Substitutions in a minibinder against a DUF5063 domain-containing protein

The target is a DUF5063 domain-containing protein from Bacteroidia, possibly a single domain of it.

Target sequence: MKEQDSEHIAFSKAAIEFAAVANEYCNFIEGQQQYPLKAFLSTLQKLLPLLYLKTSMLPPIDDENAETPEKYLSEVDYNFLLGKLNNKLGQHDTFLEVFDQAMQFSETSVEQSISENLCDIYQDLKDFIFVYRMGTTELMNDALWECKNNFEEFWGQKLVNVLRAIHSLVYSEALNEEQTTDPRQKNKKGNNWVSKHFRNQESNEEFSDNDL

Starting binder sequence: DDDDDDDDDDEIFRLIFELIAEIEKRGGILSFLYIFIKTDKGEIIAELIAAMSPEQKEKFEKEILKKIREALRKGDSVRLLLLAELLDLVRSS

Predicted starting complex, target first:
Amino acid sequence: MKEQDSEHIAFSKAAIEFAAVANEYCNFIEGQQQYPLKAFLSTLQKLLPLLYLKTSMLPPIDDENAETPEKYLSEVDYNFLLGKLNNKLGQHDTFLEVFDQAMQFSETSVEQSISENLCDIYQDLKDFIFVYRMGTTELMNDALWECKNNFEEFWGQKLVNVLRAIHSLVYSEALNEEQTTDPRQKNKKGNNWVSKHFRNQESNEEFSDNDL
Amino acid sequence: DDDDDDDDDDEIFRLIFELIAEIEKRGGILSFLYIFIKTDKGEIIAELIAAMSPEQKEKFEKEILKKIREALRKGDSVRLLLLAELLDLVRSS
Repeated sequence: MKEQDSEHIAFSKAAIEFAAVANEYCNFIEGQQQYPLKAFLSTLQKLLPLLYLKTSMLPPIDDENAETPEKYLSEVDYNFLLGKLNNKLGQHDTFLEVFDQAMQFSETSVEQSISENLCDIYQDLKDFIFVYRMGTTELMNDALWECKNNFEEFWGQKLVNVLRAIHSLVYSEALNEEQTTDPRQKNKKGNNWVSKHFRNQESNEEFSDNDL
Repeated sequence: DDDDDDDDDDEIFRLIFELIAEIEKRGGILSFLYIFIKTDKGEIIAELIAAMSPEQKEKFEKEILKKIREALRKGDSVRLLLLAELLDLVRSS
């Protein structure tokens, strides 16, 4: 006998809290243009540890006859978002992965992309939220199982690596120096001609610095 | 005299959900994660729940689950977190 929705693991505190944080991550990534780079990274610095915590606190999830849930995110939607994040991060997008267990005598530092890692996490969470929002209790369970499994095997490590890269950016002075010393760095981010015009109006007389 | 009036239950539940809405107005998800229950309104909610009979708590849990499904459909992350805390409070009381 199953009394059953209210006691099902899919409606545990841990599961609902994970879903809320997963949804907030997805909304935040989708709304990235609302934030200048520094605010975007500072918020991610807090949101990523929270996501990791809530995912890691999920109890074991019953995989009896679990079916792989329907995928939601299209390749087109993924690439559109990736392009937006890549433009926002600019020269700050790449970092070297610190952990590489494939090579014992390694000359390998593996170059990684913050935008790609954020989108990979987003893809898994968006697919999860789509099913969890609309599904029966059984489908919600299967979505939780799949997302937790992918966390353990794929995006949990991506999250940790990206958080380390973001920490370095947030607490270094690289973002501050970029604002005060090189207008061409902002032009590189300027995928918007209006931004270029506004820079000329404000204090773009730093071009008068002119490496003459 | 033991007229368990559903209208009275509806008023108590409505009051609690109004208090949740007031807590929600305080900010985004990052501002609630560590101190949600410590508000004045959180204390009032806990007292109202503690006064419920077991039958009232069971009925209230069903209403909370309904609200959780609604918040899921709307994608309301802050509401989901607040409702998760409320559900836990009812289950543990």

Every structure and effect described here is computed, and none has been confirmed by experiment.

Summary for variant 1, E to W at binder position 85: a neutral change in predicted binding. In the binder's fifth helix, E85 forms a salt bridge with target K13 but also lies near the like charge of target E17. Tryptophan makes no lasting contact, so losing an attraction and a repulsion together may roughly cancel. Elsewhere, binder R73 gains a backbone hydrogen bond to target R133, while binder R69 loses its bond to target G135 and binder L72 stops packing against R133. The starting design remains the incumbent.

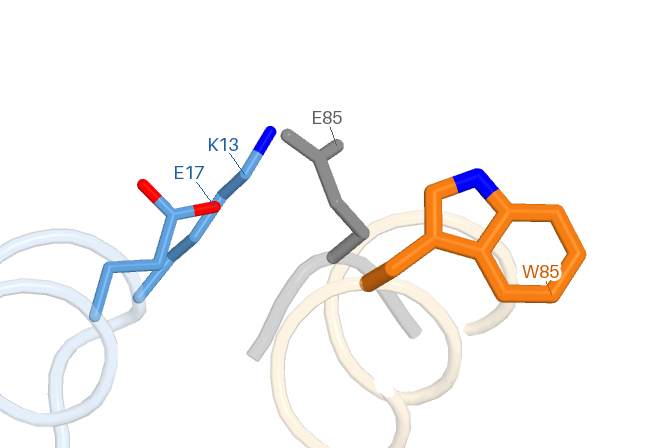
E to W at binder position 85 beside target K13 and E17, with the old side chain in gray, the new one in orange and target residues in blue. Here and below, any dashes link polar atoms that lie close in one sampled model; the discussion ignores those that don't recur across predictions.

In variant 2 the binder is changed by E to P at position 61 and R to Y at position 69. What follows for predicted binding is impairment. Both sit in the fourth helix, where E61 only grazes target S6, while R69 packs against target F11 and hydrogen bonds to the backbone of target G135. The variant cannot be placed reliably on the target, so its contacts are unknown. Proline may disturb the helix, and tyrosine lacks arginine's flexible reach, but the two effects cannot be separated. Neither is kept.

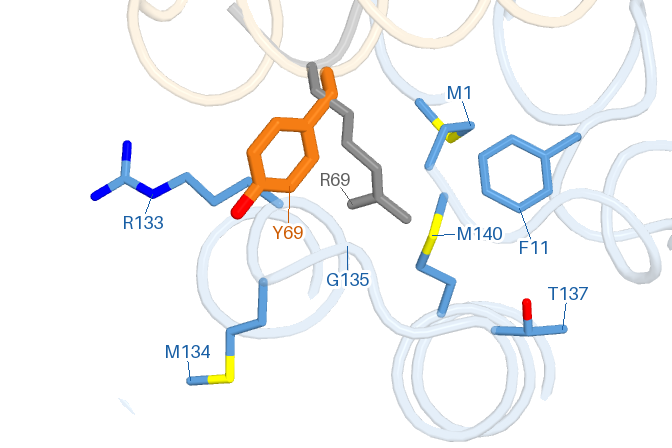
R to Y at binder position 69, with target residues including F11, R133, M134, G135 and T137.

Binding to the target under variant 3, L to W at position 72, is predicted to be severely impaired. Binder L72, in the fourth helix, packs against target Y132 and R133 and makes a backbone hydrogen bond to R133. With tryptophan, no dependable binding arrangement emerges. The site probably fits leucine closely, so that a large, rigid ring is hard to accommodate even though it is hydrophobic. L72 stays.

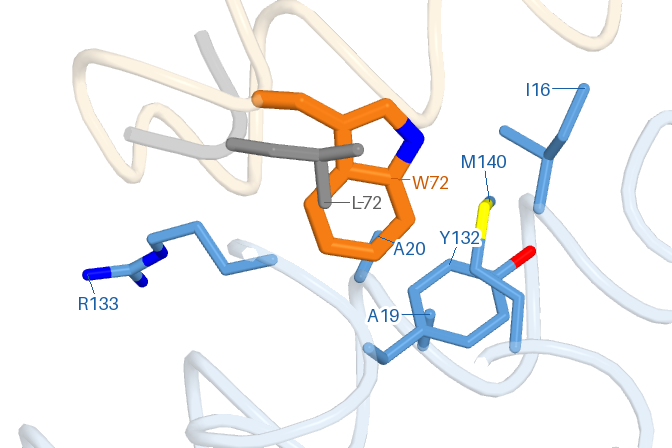
L to W at binder position 72, with target I16, A19, A20, Y132, R133 and M140.

Flagging variant 4, A to L at position 84: predicted to be looser than the incumbent. Binder A84 rests its methyl group on target I16 from the fifth helix, and the leucine version has no well-defined position on the target. A plausible reading is that the two helices approach too closely here for a longer side chain. Alanine is retained.

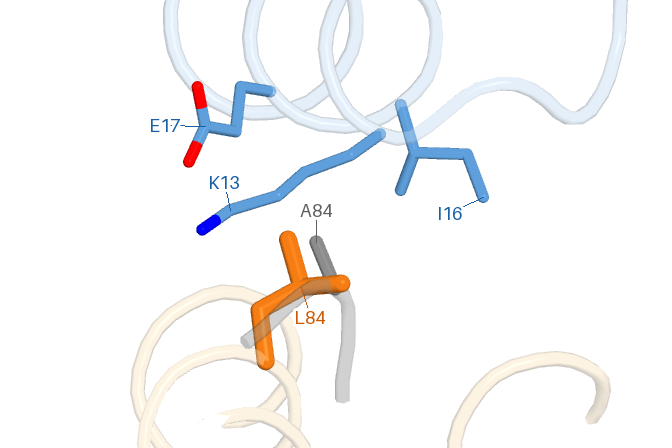
A to L at binder position 84, with target K13, I16 and E17.

Summary for variant 5, L to D at position 72: a predicted setback. The leucine that lies against target Y132 and R133 gives way to a short, charged side chain, and the modelled complex becomes uncertain. An aspartate near an arginine might seem attractive, but it gives up nonpolar surface and is costly to shield from water. Together with the tryptophan result, this suggests that both size and hydrophobicity matter here. The incumbent is unchanged.

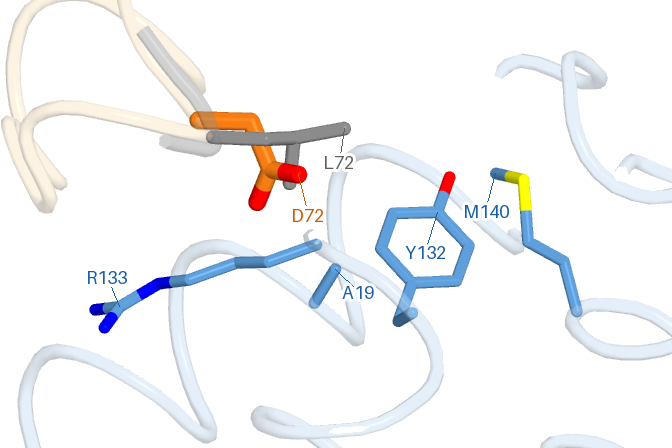
L to D at binder position 72, with target A19, Y132, R133 and M140.

In variant 6 the binder is changed by L to F at position 30 and I to V at position 68. The predicted consequence is enhanced binding. In a binder loop, L30 packs only against target K46, whereas F30 spreads across target T43, K46, L47 and L50. In the fourth helix, V68 keeps isoleucine's contact with target I16 and adds target F11. Binder L80 also reaches I16. The broad ring seems to suit the leucines and lysine stem of that target helix, and the smaller valine may allow closer seating, though neither can be credited alone. Both are carried into the new incumbent.

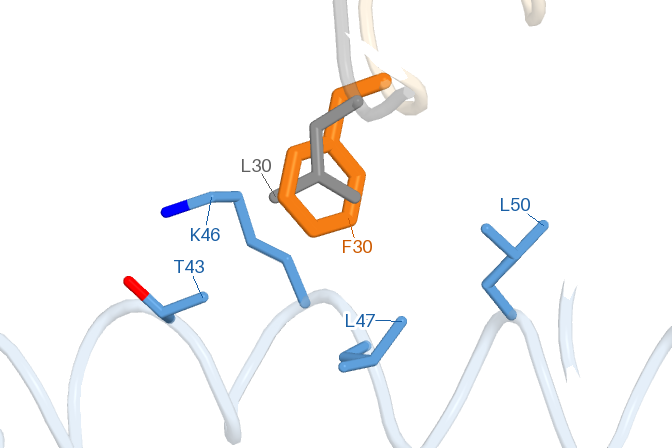
L to F at binder position 30, with target T43, K46, L47 and L50.

Binding under variant 7, L to D at position 72 with A to I at position 84, is predicted to be greatly impaired. The incumbent uses these residues to pack against target Y132 and R133 and against target I16, respectively, and the variant yields no trustworthy complex. Aspartate at 72 and a larger residue at 84 each fared poorly earlier, so lost hydrophobic packing and crowding may both contribute. Both substitutions are dropped.

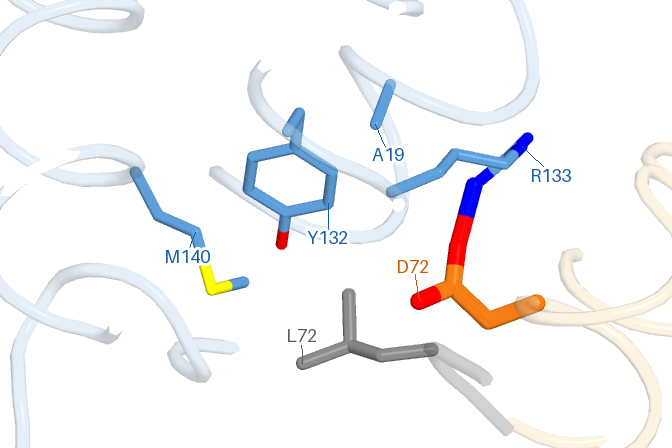
L to D at binder position 72, shown with target A19, Y132, R133 and M140.

Flagging variant 8, G to A at position 27: predicted to be much tighter than the incumbent. Neither glycine nor alanine at this binder loop position makes a steady contact with the target, so the contacts do not explain the gain. Alanine restricts the backbone more than glycine and might steady the loop that carries binder I29 and F30, but this is conjecture. The variant becomes the incumbent.

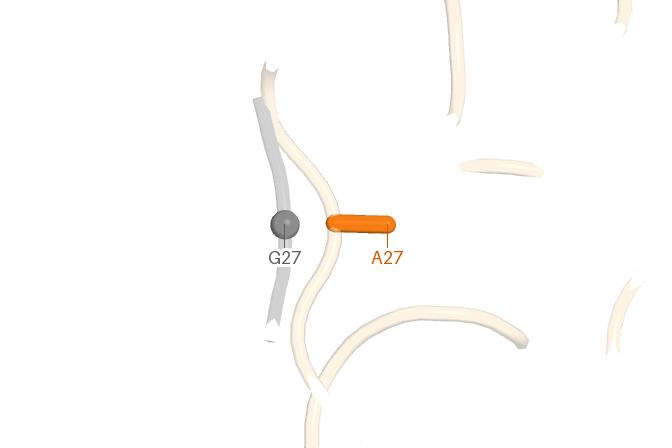
G to A at binder position 27, with no target residue near enough to be drawn.

Summary for variant 9, E to Q at position 61 with R to K at position 91: a setback for predicted binding. Binder E61 has no steady contact in this incumbent, and Q61 merely brushes target S6. In the fifth helix, binder R91 hydrogen bonds to the backbones of target S6 and F11, whereas K91 keeps only S6. Binder A84 picks up packing against target K13. Arginine's branched tip can bridge two backbone sites more readily than lysine's single amine, which may account for the loss, although position 61 changes too. Neither substitution is kept.

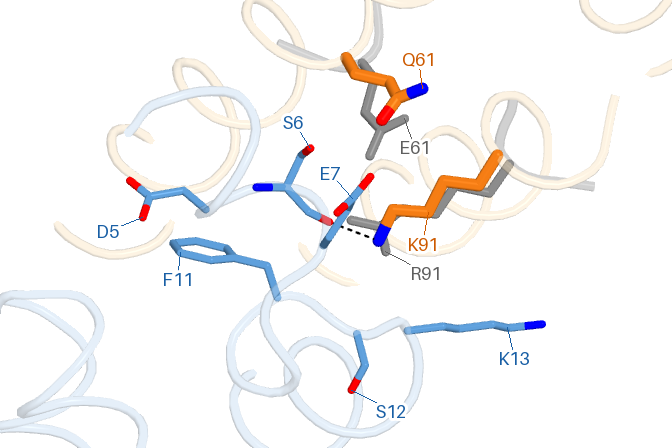
R to K at binder position 91 and E to Q at position 61, with target D5, S6, E7, F11, S12 and K13.

In variant 10 the binder is changed by I to Y at position 29. What follows is a large predicted impairment. Binder I29 packs against target E24 from the loop. Tyrosine keeps that packing and adds a hydrogen bond to E24, while binder L33 gains contact with target L50 and binder R73 gains a backbone bond to target R133. These additions do not explain the decline. The bulky ring may strain the loop, and evidently more contacts need not mean a better design. I29 stays.

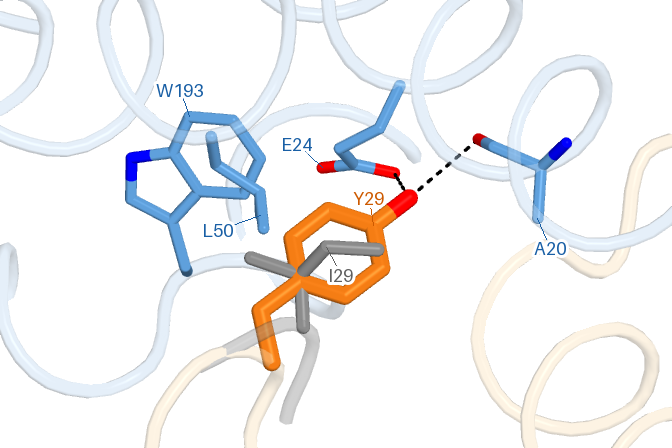
I to Y at binder position 29, with target A20, E24, L50 and W193.

Binding under variant 11, L to V at position 65 with E to K at position 85, is predicted to be preserved. In the fourth helix, binder L65 packs against target F11, and V65 touches both F11 and target S6. K85 gives up the salt bridge to target K13 and forms no steady pairing with target E17. Binder K62 gains packing and a salt bridge with target E3. Gains and losses may offset, but this second neutral result suggests that position 85 is tolerant. The incumbent stands.

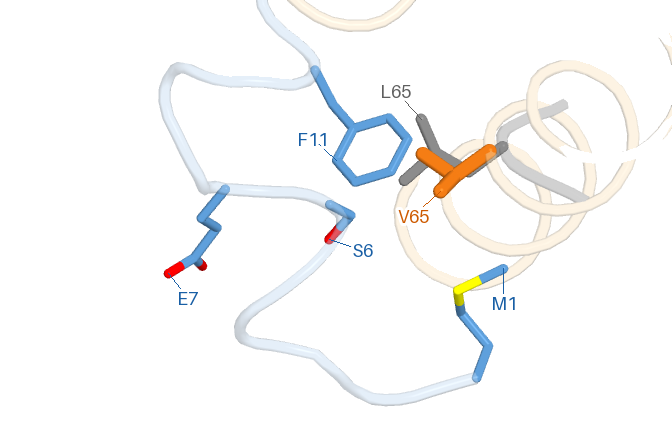
L to V at binder position 65, with target M1, S6, E7 and F11.

Flagging variant 12, L to V at position 65 with S to N at position 77: expected to be tighter than the incumbent. V65 again adds target S6 to its contact with target F11. In the fifth helix, binder S77 packs against target A20 and E24, hydrogen bonds to their backbones, and also bonds to target N23 and E24. N77 loses the backbone bonds but keeps the others and extends its packing to N23. Binder A84 gains target K13, and binder G75 loses its backbone bond to N23.

The larger amide may fill this polar patch better while still offering a donor and an acceptor. Valine's earlier neutral showing hints that asparagine matters, but neither is tested alone. Both enter the new incumbent.

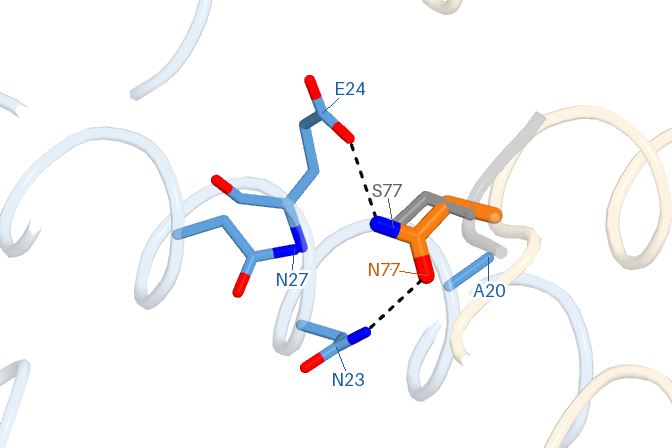
S to N at binder position 77, with target A20, N23, E24 and N27.

Summary for variant 13, E to D at position 61 with A to E at position 84: a major predicted setback. Binder E61 now packs against target S6, which the shorter aspartate hardly reaches. Binder A84 packs against target K13, I16 and E17, while E84 retains only K13 and I16, with no salt bridge. Binder R91 also loses its bond to the backbone of target F11. Crowding at 84 would fit the leucine and isoleucine variants, and the acidic target E17 may add repulsion, but position 61 could share the blame. Both are discarded.

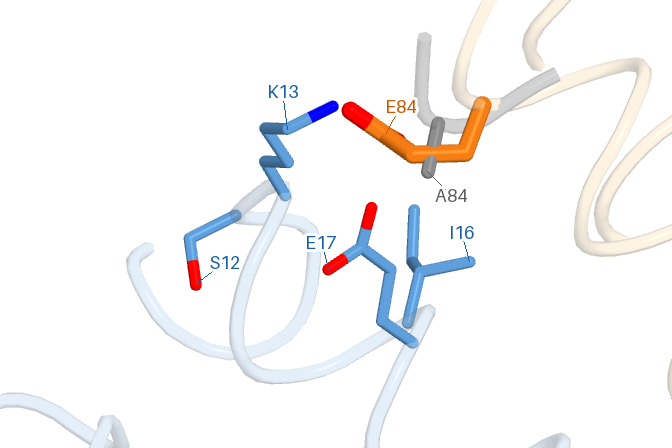
A to E at binder position 84, with target S12, K13, I16 and E17.

In variant 14 the binder is changed by I to V at position 29, with no net effect on predicted binding. Valine packs against target E24 just as isoleucine does. Set beside the tyrosine result, this suggests that a compact, branched hydrophobic residue is sufficient in this loop. The incumbent keeps I29.

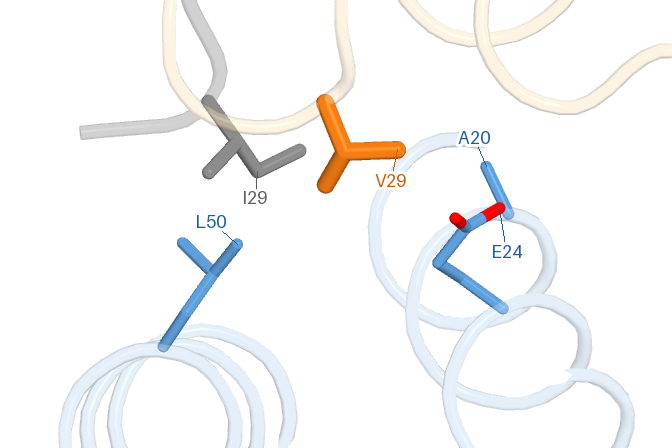
I to V at binder position 29, with target A20, E24 and L50.

Binding under variant 15, L to G at position 72 with R to K at position 91, is predicted to be heavily impaired. Glycine loses leucine's packing against target Y132 and its backbone bond to target R133, leaving only a faint touch on R133. K91 again bonds to target S6 but not F11. Binder E61, R69 and R73 lose their contacts with target S6, G135 and M134, respectively. Weakening two separate anchors probably loosens the wider interface, though their shares are unknown. Neither substitution is kept.

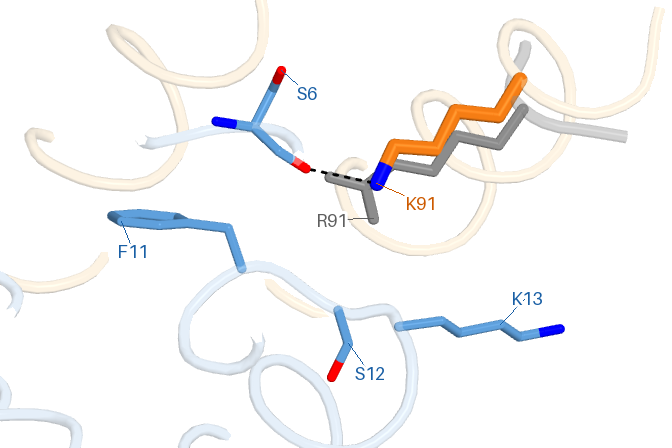
R to K at binder position 91, with target S6, F11, S12 and K13.

The best design overall is variant 12, which has a confidently modelled interface and is predicted to bind far better than the start. It carries G to A at position 27, L to F at 30, L to V at 65, I to V at 68 and S to N at 77.

Final binder sequence: DDDDDDDDDDEIFRLIFELIAEIEKRAGIFSFLYIFIKTDKGEIIAELIAAMSPEQKEKFEKEIVKKVREALRKGDNVRLLLLAELLDLVRSS

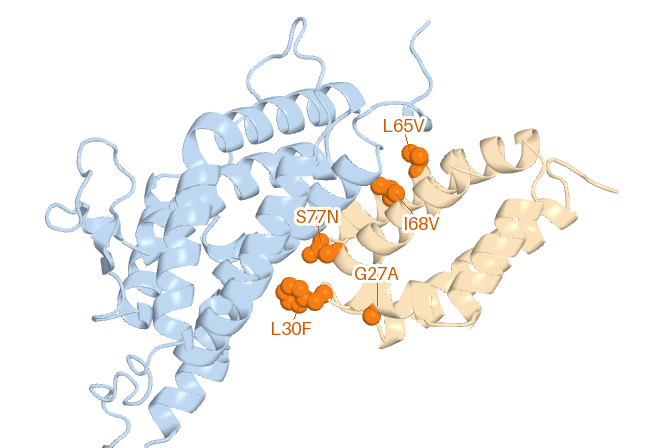
The whole final complex, with the target in pale blue, the binder in pale orange and side chains that differ from the start as orange spheres.

Against this target, the predictions favor closely fitted hydrophobic residues on the binder's fourth and fifth helices: leucine at 72 against target Y132 and R133, alanine at 84 against target I16, and valines at 65 and 68 near target F11. In the loop they favor phenylalanine at 30 across target K46, L47 and L50, isoleucine or valine at 29, and alanine at 27 despite its lack of direct contact. The favored polar residues are asparagine at 77 for target N23 and E24, and arginines at 69 and 91 to reach the target backbone. Support for the choices at 30, 65, 68, 69, 77 and 91 comes only from paired substitutions.

Position 85 appears tolerant. The predictions argue against tryptophan, aspartate or glycine at 72, larger side chains at 84 and tyrosine at 29, and, less certainly, against lysine at 91 or pairing proline at 61 with tyrosine at 69.